# Side-chain replacements in an antibody Fv against a DUF982 protein

The target was a DUF982 domain-containing protein from Aquibium.

Target sequence: MAKEFEQAVVIDGPVGQVEVATARQAYDVLSDPAWPDRGPAHEEAVETALKVLDGHRSTVDAYDTFLRAAKEAGNLVE

Starting Fv, numbered sequentially along each chain: VH: EVQLVQSGAEVKKPGESLKISCKGSGYSLYYLVIGWVRQMPGKGLEWMGIILIYNSVKRYSPSFQGQVTISADKSISTAYLQWSSLKASDTAMYYCARSEILSPAFDFWGQGTLVTVSS VL: DIQMTQSPSSLSASVGDRVTITCRASQSVSNVLNWYQQKPGKAPKLLIYAANKLQSGVPSRFSGSGSGTDFTLTISSLQPEDFATYYCQQFSNKIYTFGQGTKVEVK

The two are predicted to dock like this:
């Protein structure tokens, strides 16, 4: 069973809305070349997702940092 | 890397139903987005629709809305294109292609499925 | 709806020629404009994405340019393996639209 967020984060993409519910899924979408804005929040979210996958940080940390990255990129669906 | 394998060629008669498949394999399949593209004999490429495999969210080209059904089975990473009643004008090559979830470019293509509909 | 018109519909060229193919949108589109190559009996292959970015594994003699309504694919020095049909494709308002294609033939 993948380590899931308590609540999925939904991002808006050109082909449709995308639910992100795990650190693996967060890493996959953050790594997409077309991620809209690769600023400081994006960098932190990528690093945090990798550390969660290595077992060194919590899924809460991946959720929080991914939320900030989606806000930075302007693709968060609230 | 993603690879897309389509079901084999079909020879059908008008009025028959048909369901063809496109199976993805390789890495990073969870967010697989599959588009269907028609190419009639001697003609160009026509986008028919897309589907996001994991949740079956789909969108049709206005030209194909109501003409075909796009569906998916996420447990086997497979998308489907289906006709309830084929016409001779459905004779064409049908491609599936992967689009990245944030990029609307078709970067990997299946080999194509030739559908021939004749009396 | 946005329509994409390619020019020319076909052309004859020799190895070594500089080839230019244009794609015109009926209204302004974003940089989501892609180019594909298709050889007879084969699936299309992505060459250029985001108007001007070269897909991995594609030779540098291919380049893309343009914005708004007018986009161009250029082959700087045509090679024997470049005789094919080329398609532009845009994405706007959640719709994918292909141009009608440009066939590049041996002169």
């Amino acid at each position: 069973m993948a380590k899931e967020f308590e609540q999925a984060v939904v991002i808006d993409g050109p082909v449709g809305q995308v639910e992100v519910a795990t650190a693996r899924q967060a890493y996959d979408v953050l790594s997409d070349p077309a991620w809209p804005d690769r600023g400081p929040a994006h960098e932190e979210a990528v690093e945090t997702a990798l550390k969660v996958l290595d077992g060194h940080r919590s899924t809460v940390d991946a959720y929080d940092t991914f939320l900030r990255a989606a806000k930075e990129a302007g693709n968060l669906v609230e | 890397e993603v690879q897309l394998v389509q079901s084999g060629a079909e020879v059908k008669k008008p009025g028959e139903s048909l369901k063809i498949s496109c199976k993805g394999s390789g890495y990073s399949l969870y967010y697989l987005v599959i588009g269907w593209v028609r190419q009639m004999p001697g003609k160009g490429l026509e986008w028919m629709g897309i589907i996001l495999i994991y949740n079956s969210v789909k969108r049709y080209s206005p030209s194909f809305q109501g003409q075909v059904t796009i569906s998916a089975d996420k447990s086997i990473s497979t998308a489907y294109l289906q006709w309830s009643s084929l016409k001779a004008s459905d004779t064409a090559m049908y491609y599936c292609a992967r689009s990245e979830i944030l990029s609307p470019a078709f970067d990997f293509w299946g080999q194509g499925t030739l559908v021939t509909v004749s009396s | 709806d946005i329509q994409m018109t390619q020019s020319p519909s076909s052309l004859s060229a020799s190895v070594g020629d500089r080839v230019t193919i244009t794609c015109r949108a009926s209204q302004s589109v974003s940089n989501v404009l892609n180019w594909y190559q298709q050889k007879p009996g084969k699936a299309p292959k992505l060459l250029i994405y985001a108007a001007n970015k070269l897909q991995s594994g594609v030779p540098s003699r291919f380049s893309g340019s343009g914005s708004g309504t007018d986009f161009t694919l250029t082959i700087s020095s045509l090679q024997p393996e470049d005789f094919a049909t080329y398609y532009c494709q845009q994405f706007s308002n959640k719709i994918y639209t292909f141009g009608q294609g440009t066939k590049v033939e041996v002169k």

All structures and effects described here were computed, not measured in the laboratory.

## Trial 1: light-chain F91K

The starting design served as the first baseline. Lysine replaced light-chain F91, a CDR-L3 residue that rested against target P14. Of the two designs, the better predicted binder was by far the baseline. The variant could not be placed reliably on the target, probably because a charged side chain was a poor partner for the nonpolar proline ring.

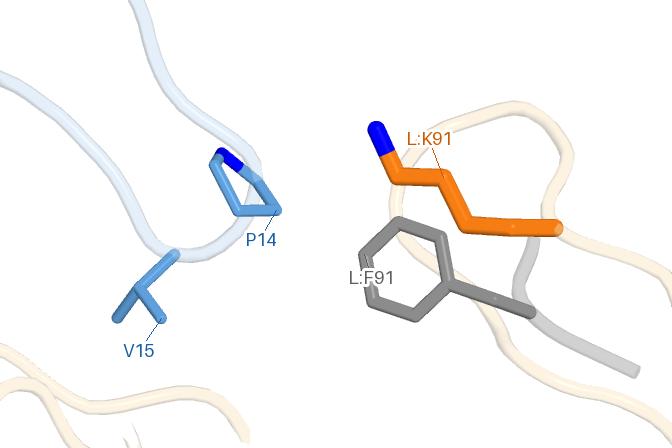
Light-chain F91K near target P14 and V15, with the old side chain gray, the new one orange and target residues blue. Here and below, any dashes link polar atoms that lie close in one sampled model; the text follows the consensus of the predictions, so the two can differ.

## Trial 2: heavy-chain L102H

Heavy-chain L102, in CDR-H3, lay against target loop residues D32, A34 and W35 and was changed to histidine. The variant was predicted to perform far worse than the baseline. No dependable binding geometry emerged. The polar imidazole may have suited the alanine and tryptophan less well than leucine's hydrocarbon did.

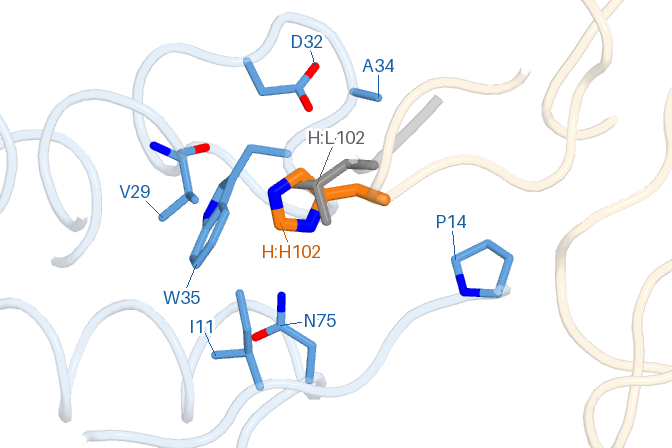
Heavy-chain L102H among target residues including D32, A34 and W35.

## Trial 3: heavy-chain S99W

Tryptophan replaced heavy-chain S99, a CDR-H3 residue with no consistent target contact. Predicted binding deteriorated sharply, and the arrangement of the complex became uncertain. With no direct contact to lose, one possible explanation is that the bulky indole disturbed the loop carrying heavy-chain I101 and L102.

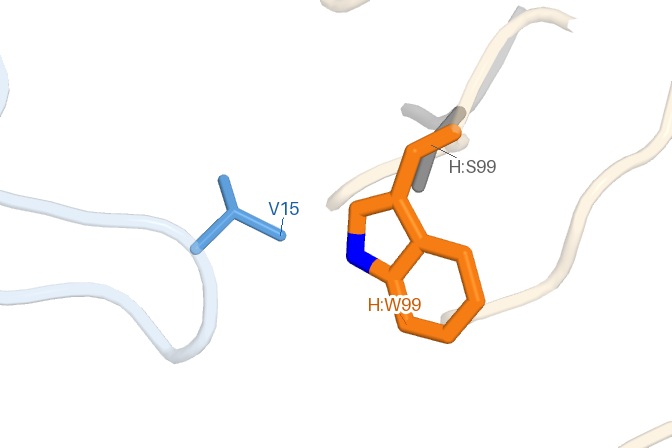
Heavy-chain S99W superimposed on the baseline's pose, with target V15.

## Trial 4: heavy-chain I50D

Heavy-chain I50, in CDR-H2, made a nonpolar contact with target V15. With aspartate in its place, the hold on the target was expected to weaken. The variant had no well-defined bound position. Burying a carboxylate against valine would strip away its water without supplying a polar partner, a likely source of the loss.

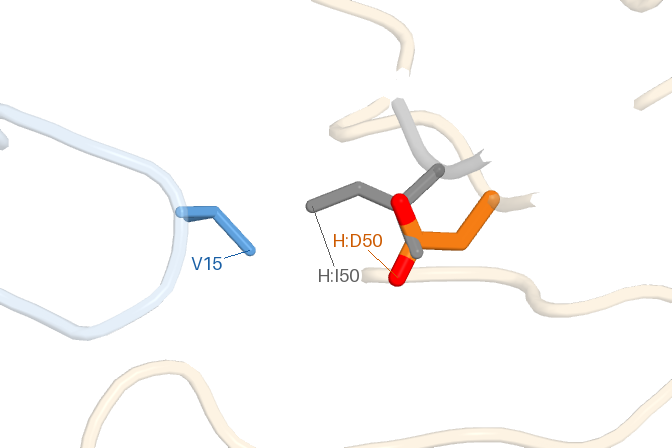
Heavy-chain I50D beside target V15.

## Trial 5: heavy-chain P104Y

Tyrosine replaced heavy-chain P104 of CDR-H3, which only grazed target P14. Expected binding was much weaker than the baseline's, and no trustworthy complex was obtained. So light a contact hardly explained the loss. Proline restricts the backbone and may have held the loop in shape, or tyrosine may have been too large for the space.

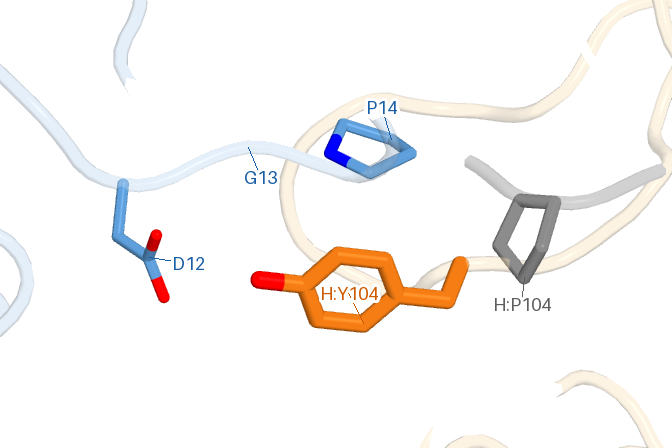
Heavy-chain P104Y with target D12, G13 and P14.

## Trial 6: heavy-chain L102R

Heavy-chain L102, in contact with target D32, A34 and W35, became arginine. With this replacement, predicted binding fell steeply, and the variant's placement was unresolved. Arginine could in principle pair with D32, but the result suggested that the nonpolar surface around that aspartate mattered more than its charge.

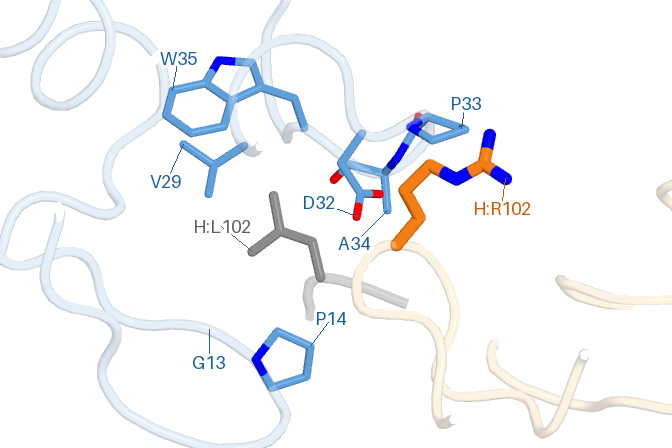
Heavy-chain L102R superimposed on the baseline's pose, near target V29, D32, A34 and W35.

## Trial 7: heavy-chain E100L

Heavy-chain E100, in CDR-H3, held its negative charge close to that of target D32 and was replaced by leucine. Neither design emerged as the better predicted binder, so the baseline was kept. The leucine brushed target V15 and D32, and light-chain F91 gained a contact with V15. Since removing the like charge brought no net benefit, the repulsion may have been mild.

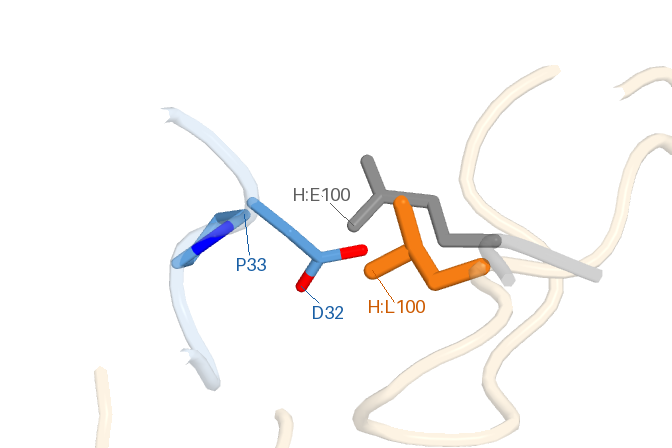
Heavy-chain E100L beside target D32 and P33.

## Trial 8: heavy-chain L102I

Heavy-chain L102, resting on target D32, A34 and W35, was exchanged for its isomer isoleucine. The variant was predicted to perform worse than the baseline, and its contacts could not be assigned with confidence. Nonpolar character alone was apparently insufficient: isoleucine branches next to the backbone, which may have fitted this loop position poorly.

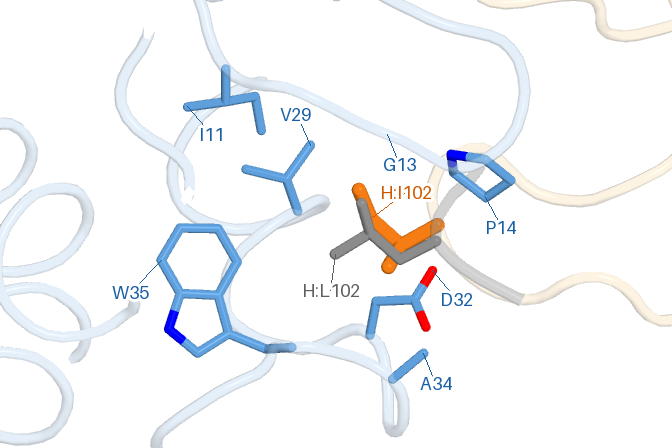
Heavy-chain L102I among target residues including V29, D32, A34 and W35.

## Trial 9: heavy-chain L102F

Phenylalanine took the place of heavy-chain L102 against target D32, A34 and W35. Computed binding remained comparable, and leucine was retained. The phenylalanine kept those contacts, reached target I11, G13, P14 and V29, and formed a hydrogen bond from its backbone to D32. Heavy-chain Y54 also met target V18. The site seemed to accept a larger nonpolar residue that, like leucine, branches away from the backbone, although the wider contact gave no advantage.

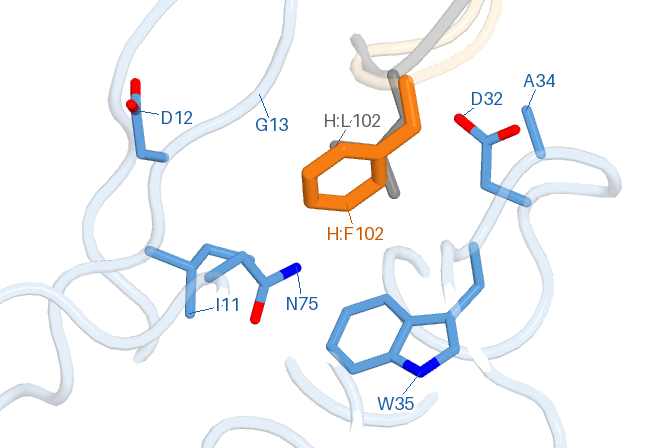
Heavy-chain L102F among target residues including I11, G13, D32, A34 and W35.

## Trial 10: heavy-chain I50T

Threonine replaced heavy-chain I50, the neighbor of target V15. The interaction was predicted to weaken. The new residue made no lasting contact with the target, probably because it was too short and polar to cover the valine. Together with I50D, this pointed to a need for hydrocarbon at this position.

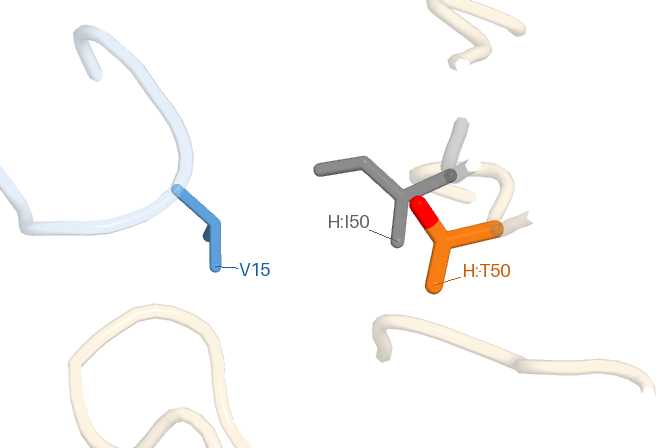
Heavy-chain I50T beside target V15.

## Trial 11: light-chain F91R

Light-chain F91, whose ring lay on target P14, became arginine. Binding was expected to be weaker than the baseline's. As with lysine, no reliable bound arrangement was found, which again suggested that a positive charge was ill suited to the proline surface.

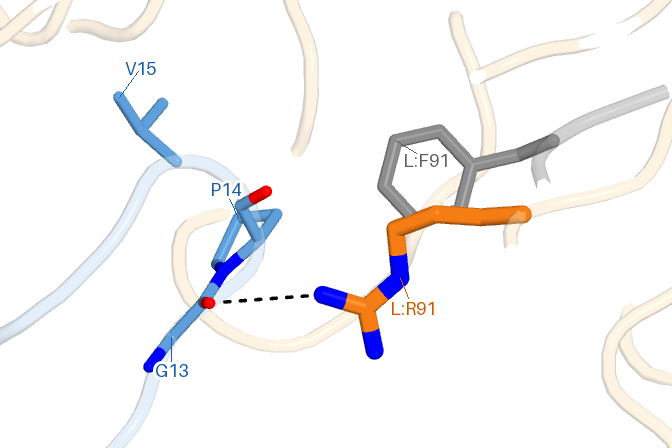
Light-chain F91R with target G13, P14 and V15.

## Trial 12: light-chain F91L

Light-chain F91, still against target P14, became leucine. With F91L in place, predicted binding rose, and the variant became the baseline. Leucine touched the same proline, so the contacts alone did not explain the gain. A smaller, more adaptable nonpolar side chain may have fitted more comfortably than the rigid ring.

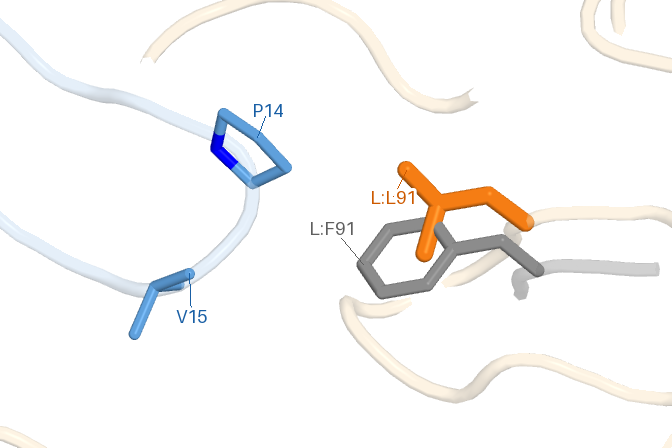
Light-chain F91L with target P14 and V15.

## Trial 13: heavy-chain S28D

Aspartate replaced heavy-chain S28, a CDR-H1 residue without a stable target contact. Of the two designs, the variant was the better predicted binder, and S28D was carried forward with light-chain F91L.

The aspartate made no stable contact either. Elsewhere, light-chain K94 came to rest on target V15 and G16, while heavy-chain L102 lost touch with target A34. The benefit was presumably indirect, perhaps a small shift in how the Fv sat, but its cause remained unclear.

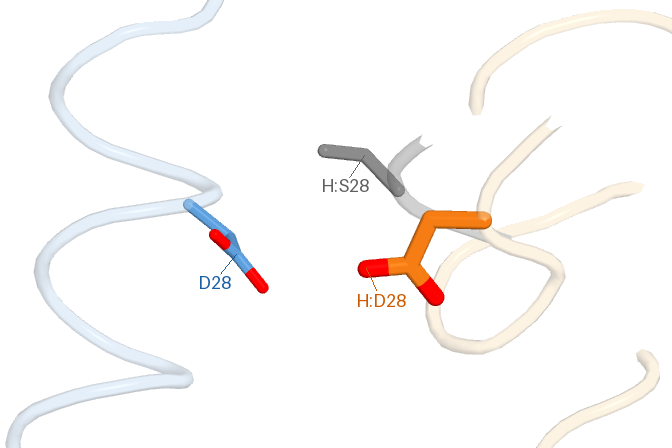
Heavy-chain S28D shown with the target's own D28.

## Trial 14: heavy-chain L102K

In the new baseline, heavy-chain L102 touched target V29 and D32, and it was changed to lysine. The variant was predicted to perform far worse, and no settled binding mode emerged. As with arginine, any attraction to D32 apparently failed to repay the loss of a well-fitted nonpolar side chain.

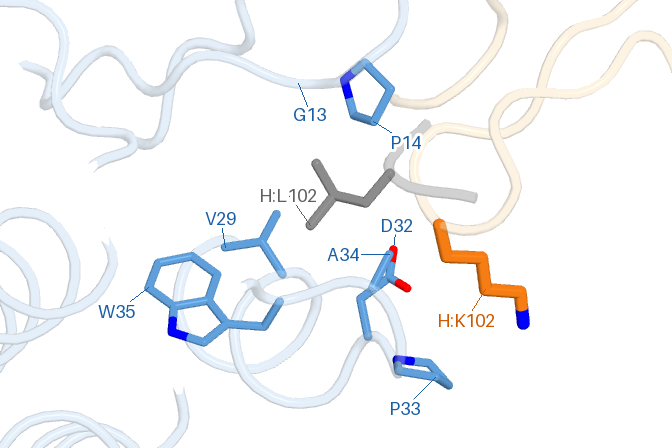
Heavy-chain L102K among target residues including V29, D32 and W35.

## Trial 15: heavy-chain L102I

Isoleucine again replaced heavy-chain L102, this time from its position against target V29 and D32. Predicted binding deteriorated greatly.

The isoleucine kept both contacts and added target A34. However, heavy-chain I50 left target V15, and heavy-chain Y54 lost its packing and hydrogen bond with target E19, bonding to the backbone of target Q17 instead. The altered branching may have shifted the Fv enough to disrupt CDR-H2, even though the local contacts looked intact.

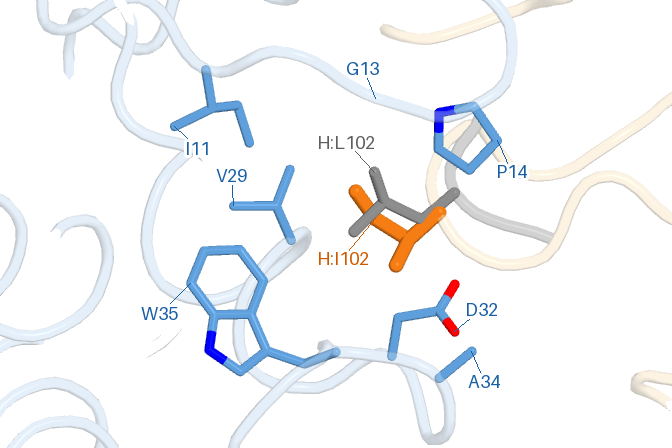
Heavy-chain L102I among target residues including V29, D32 and A34.

## Trial 16: heavy-chain E100D

Heavy-chain E100, near the like-charged target D32, was shortened to aspartate. The interaction was expected to weaken greatly. The two negative charges remained close, and heavy-chain Y54 no longer rested against target E19. Because leucine had been tolerated here, glutamate itself was not essential. The shorter side chain may have left the carboxylate less freedom to turn away from D32.

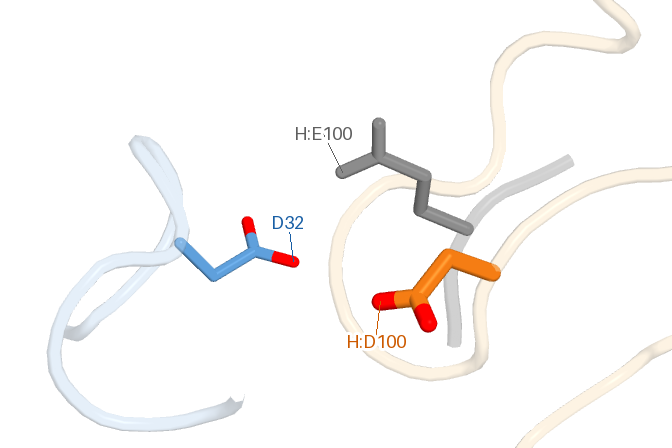
Heavy-chain E100D beside target D32.

## Trial 17: heavy-chain I101V

Heavy-chain I101, in CDR-H3, lay against V18 on a target strand and was trimmed to valine. Expected binding was stronger than the baseline's, and the replacement was kept. Valine maintained the V18 contact and also met target V15. Losing one carbon may have let the loop settle more closely against both nonpolar residues.

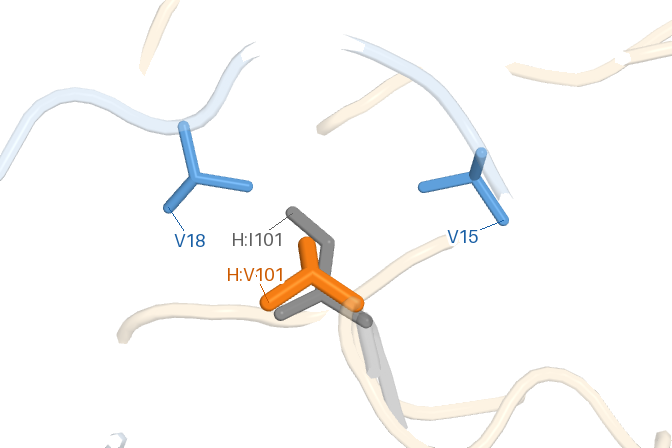
Heavy-chain I101V with target V15 and V18.

## Trial 18: heavy-chain V101L

Leucine replaced heavy-chain V101, which touched target V15 and V18. Predicted binding fell sharply, and valine stayed.

Leucine retained only the V18 contact. Hydrogen bonds from heavy-chain Y30 to target Q25 and from heavy-chain S103 to target D32 disappeared. Heavy-chain L102 traded target V29 for A34, and heavy-chain V33 gained target V15. Valine and isoleucine both branch next to the backbone, so this position may have needed the very shape that neighboring position 102 disfavored.

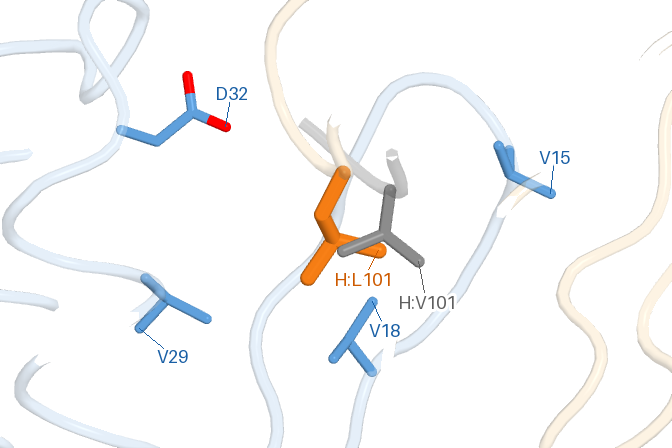
Heavy-chain V101L with target V15, V18, V29 and D32.

## The design with F91L, S28D and I101V

The best design combined light-chain F91L with heavy-chain S28D and I101V. It was predicted to bind far better than the starting Fv, although its modelled interface was only moderately certain.

Final sequence: VH: EVQLVQSGAEVKKPGESLKISCKGSGYDLYYLVIGWVRQMPGKGLEWMGIILIYNSVKRYSPSFQGQVTISADKSISTAYLQWSSLKASDTAMYYCARSEVLSPAFDFWGQGTLVTVSS VL: DIQMTQSPSSLSASVGDRVTITCRASQSVSNVLNWYQQKPGKAPKLLIYAANKLQSGVPSRFSGSGSGTDFTLTISSLQPEDFATYYCQQLSNKIYTFGQGTKVEVK

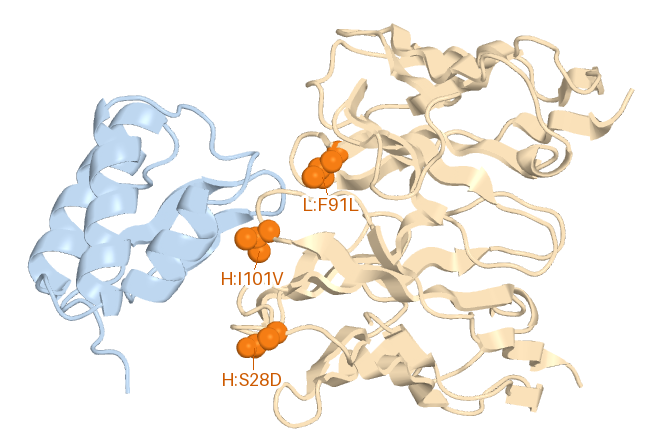
The final complex, with the target pale blue, the binder pale orange and side chains that differ from the start as orange spheres.

## What the predictions favored

The predictions favored closely fitted nonpolar side chains over target P14, V15 and V18: leucine at light-chain 91, isoleucine at heavy-chain 50, valine at heavy-chain 101 and proline at heavy-chain 104. Heavy-chain 102, facing target V29, D32 and W35, was best served by leucine, with phenylalanine comparable in the starting design. Aspartate at heavy-chain 28 helped without a steady contact of its own.

Polar contacts surrounded this core, though the residues making them were never varied. Heavy-chain Y30 and Y31 hydrogen-bonded to target Q25, and Y31 also covered target V18, D28 and V29. Heavy-chain Y31 and Y54 bonded to the backbone of target E19, heavy-chain R59 to that of target V15, and heavy-chain S103 to target D32. Light-chain K94 formed a salt bridge with target D12 and lay along the target from G13 to G16.

The predictions disfavored positive charge at light-chain 91, histidine or positive charge at heavy-chain 102, small polar residues at heavy-chain 50, large aromatics at heavy-chain 99 and 104, and aspartate at heavy-chain 100. Shape mattered as well as polarity: leucine at heavy-chain 101 and isoleucine at heavy-chain 102 both lowered predicted binding, despite being chemically conservative replacements.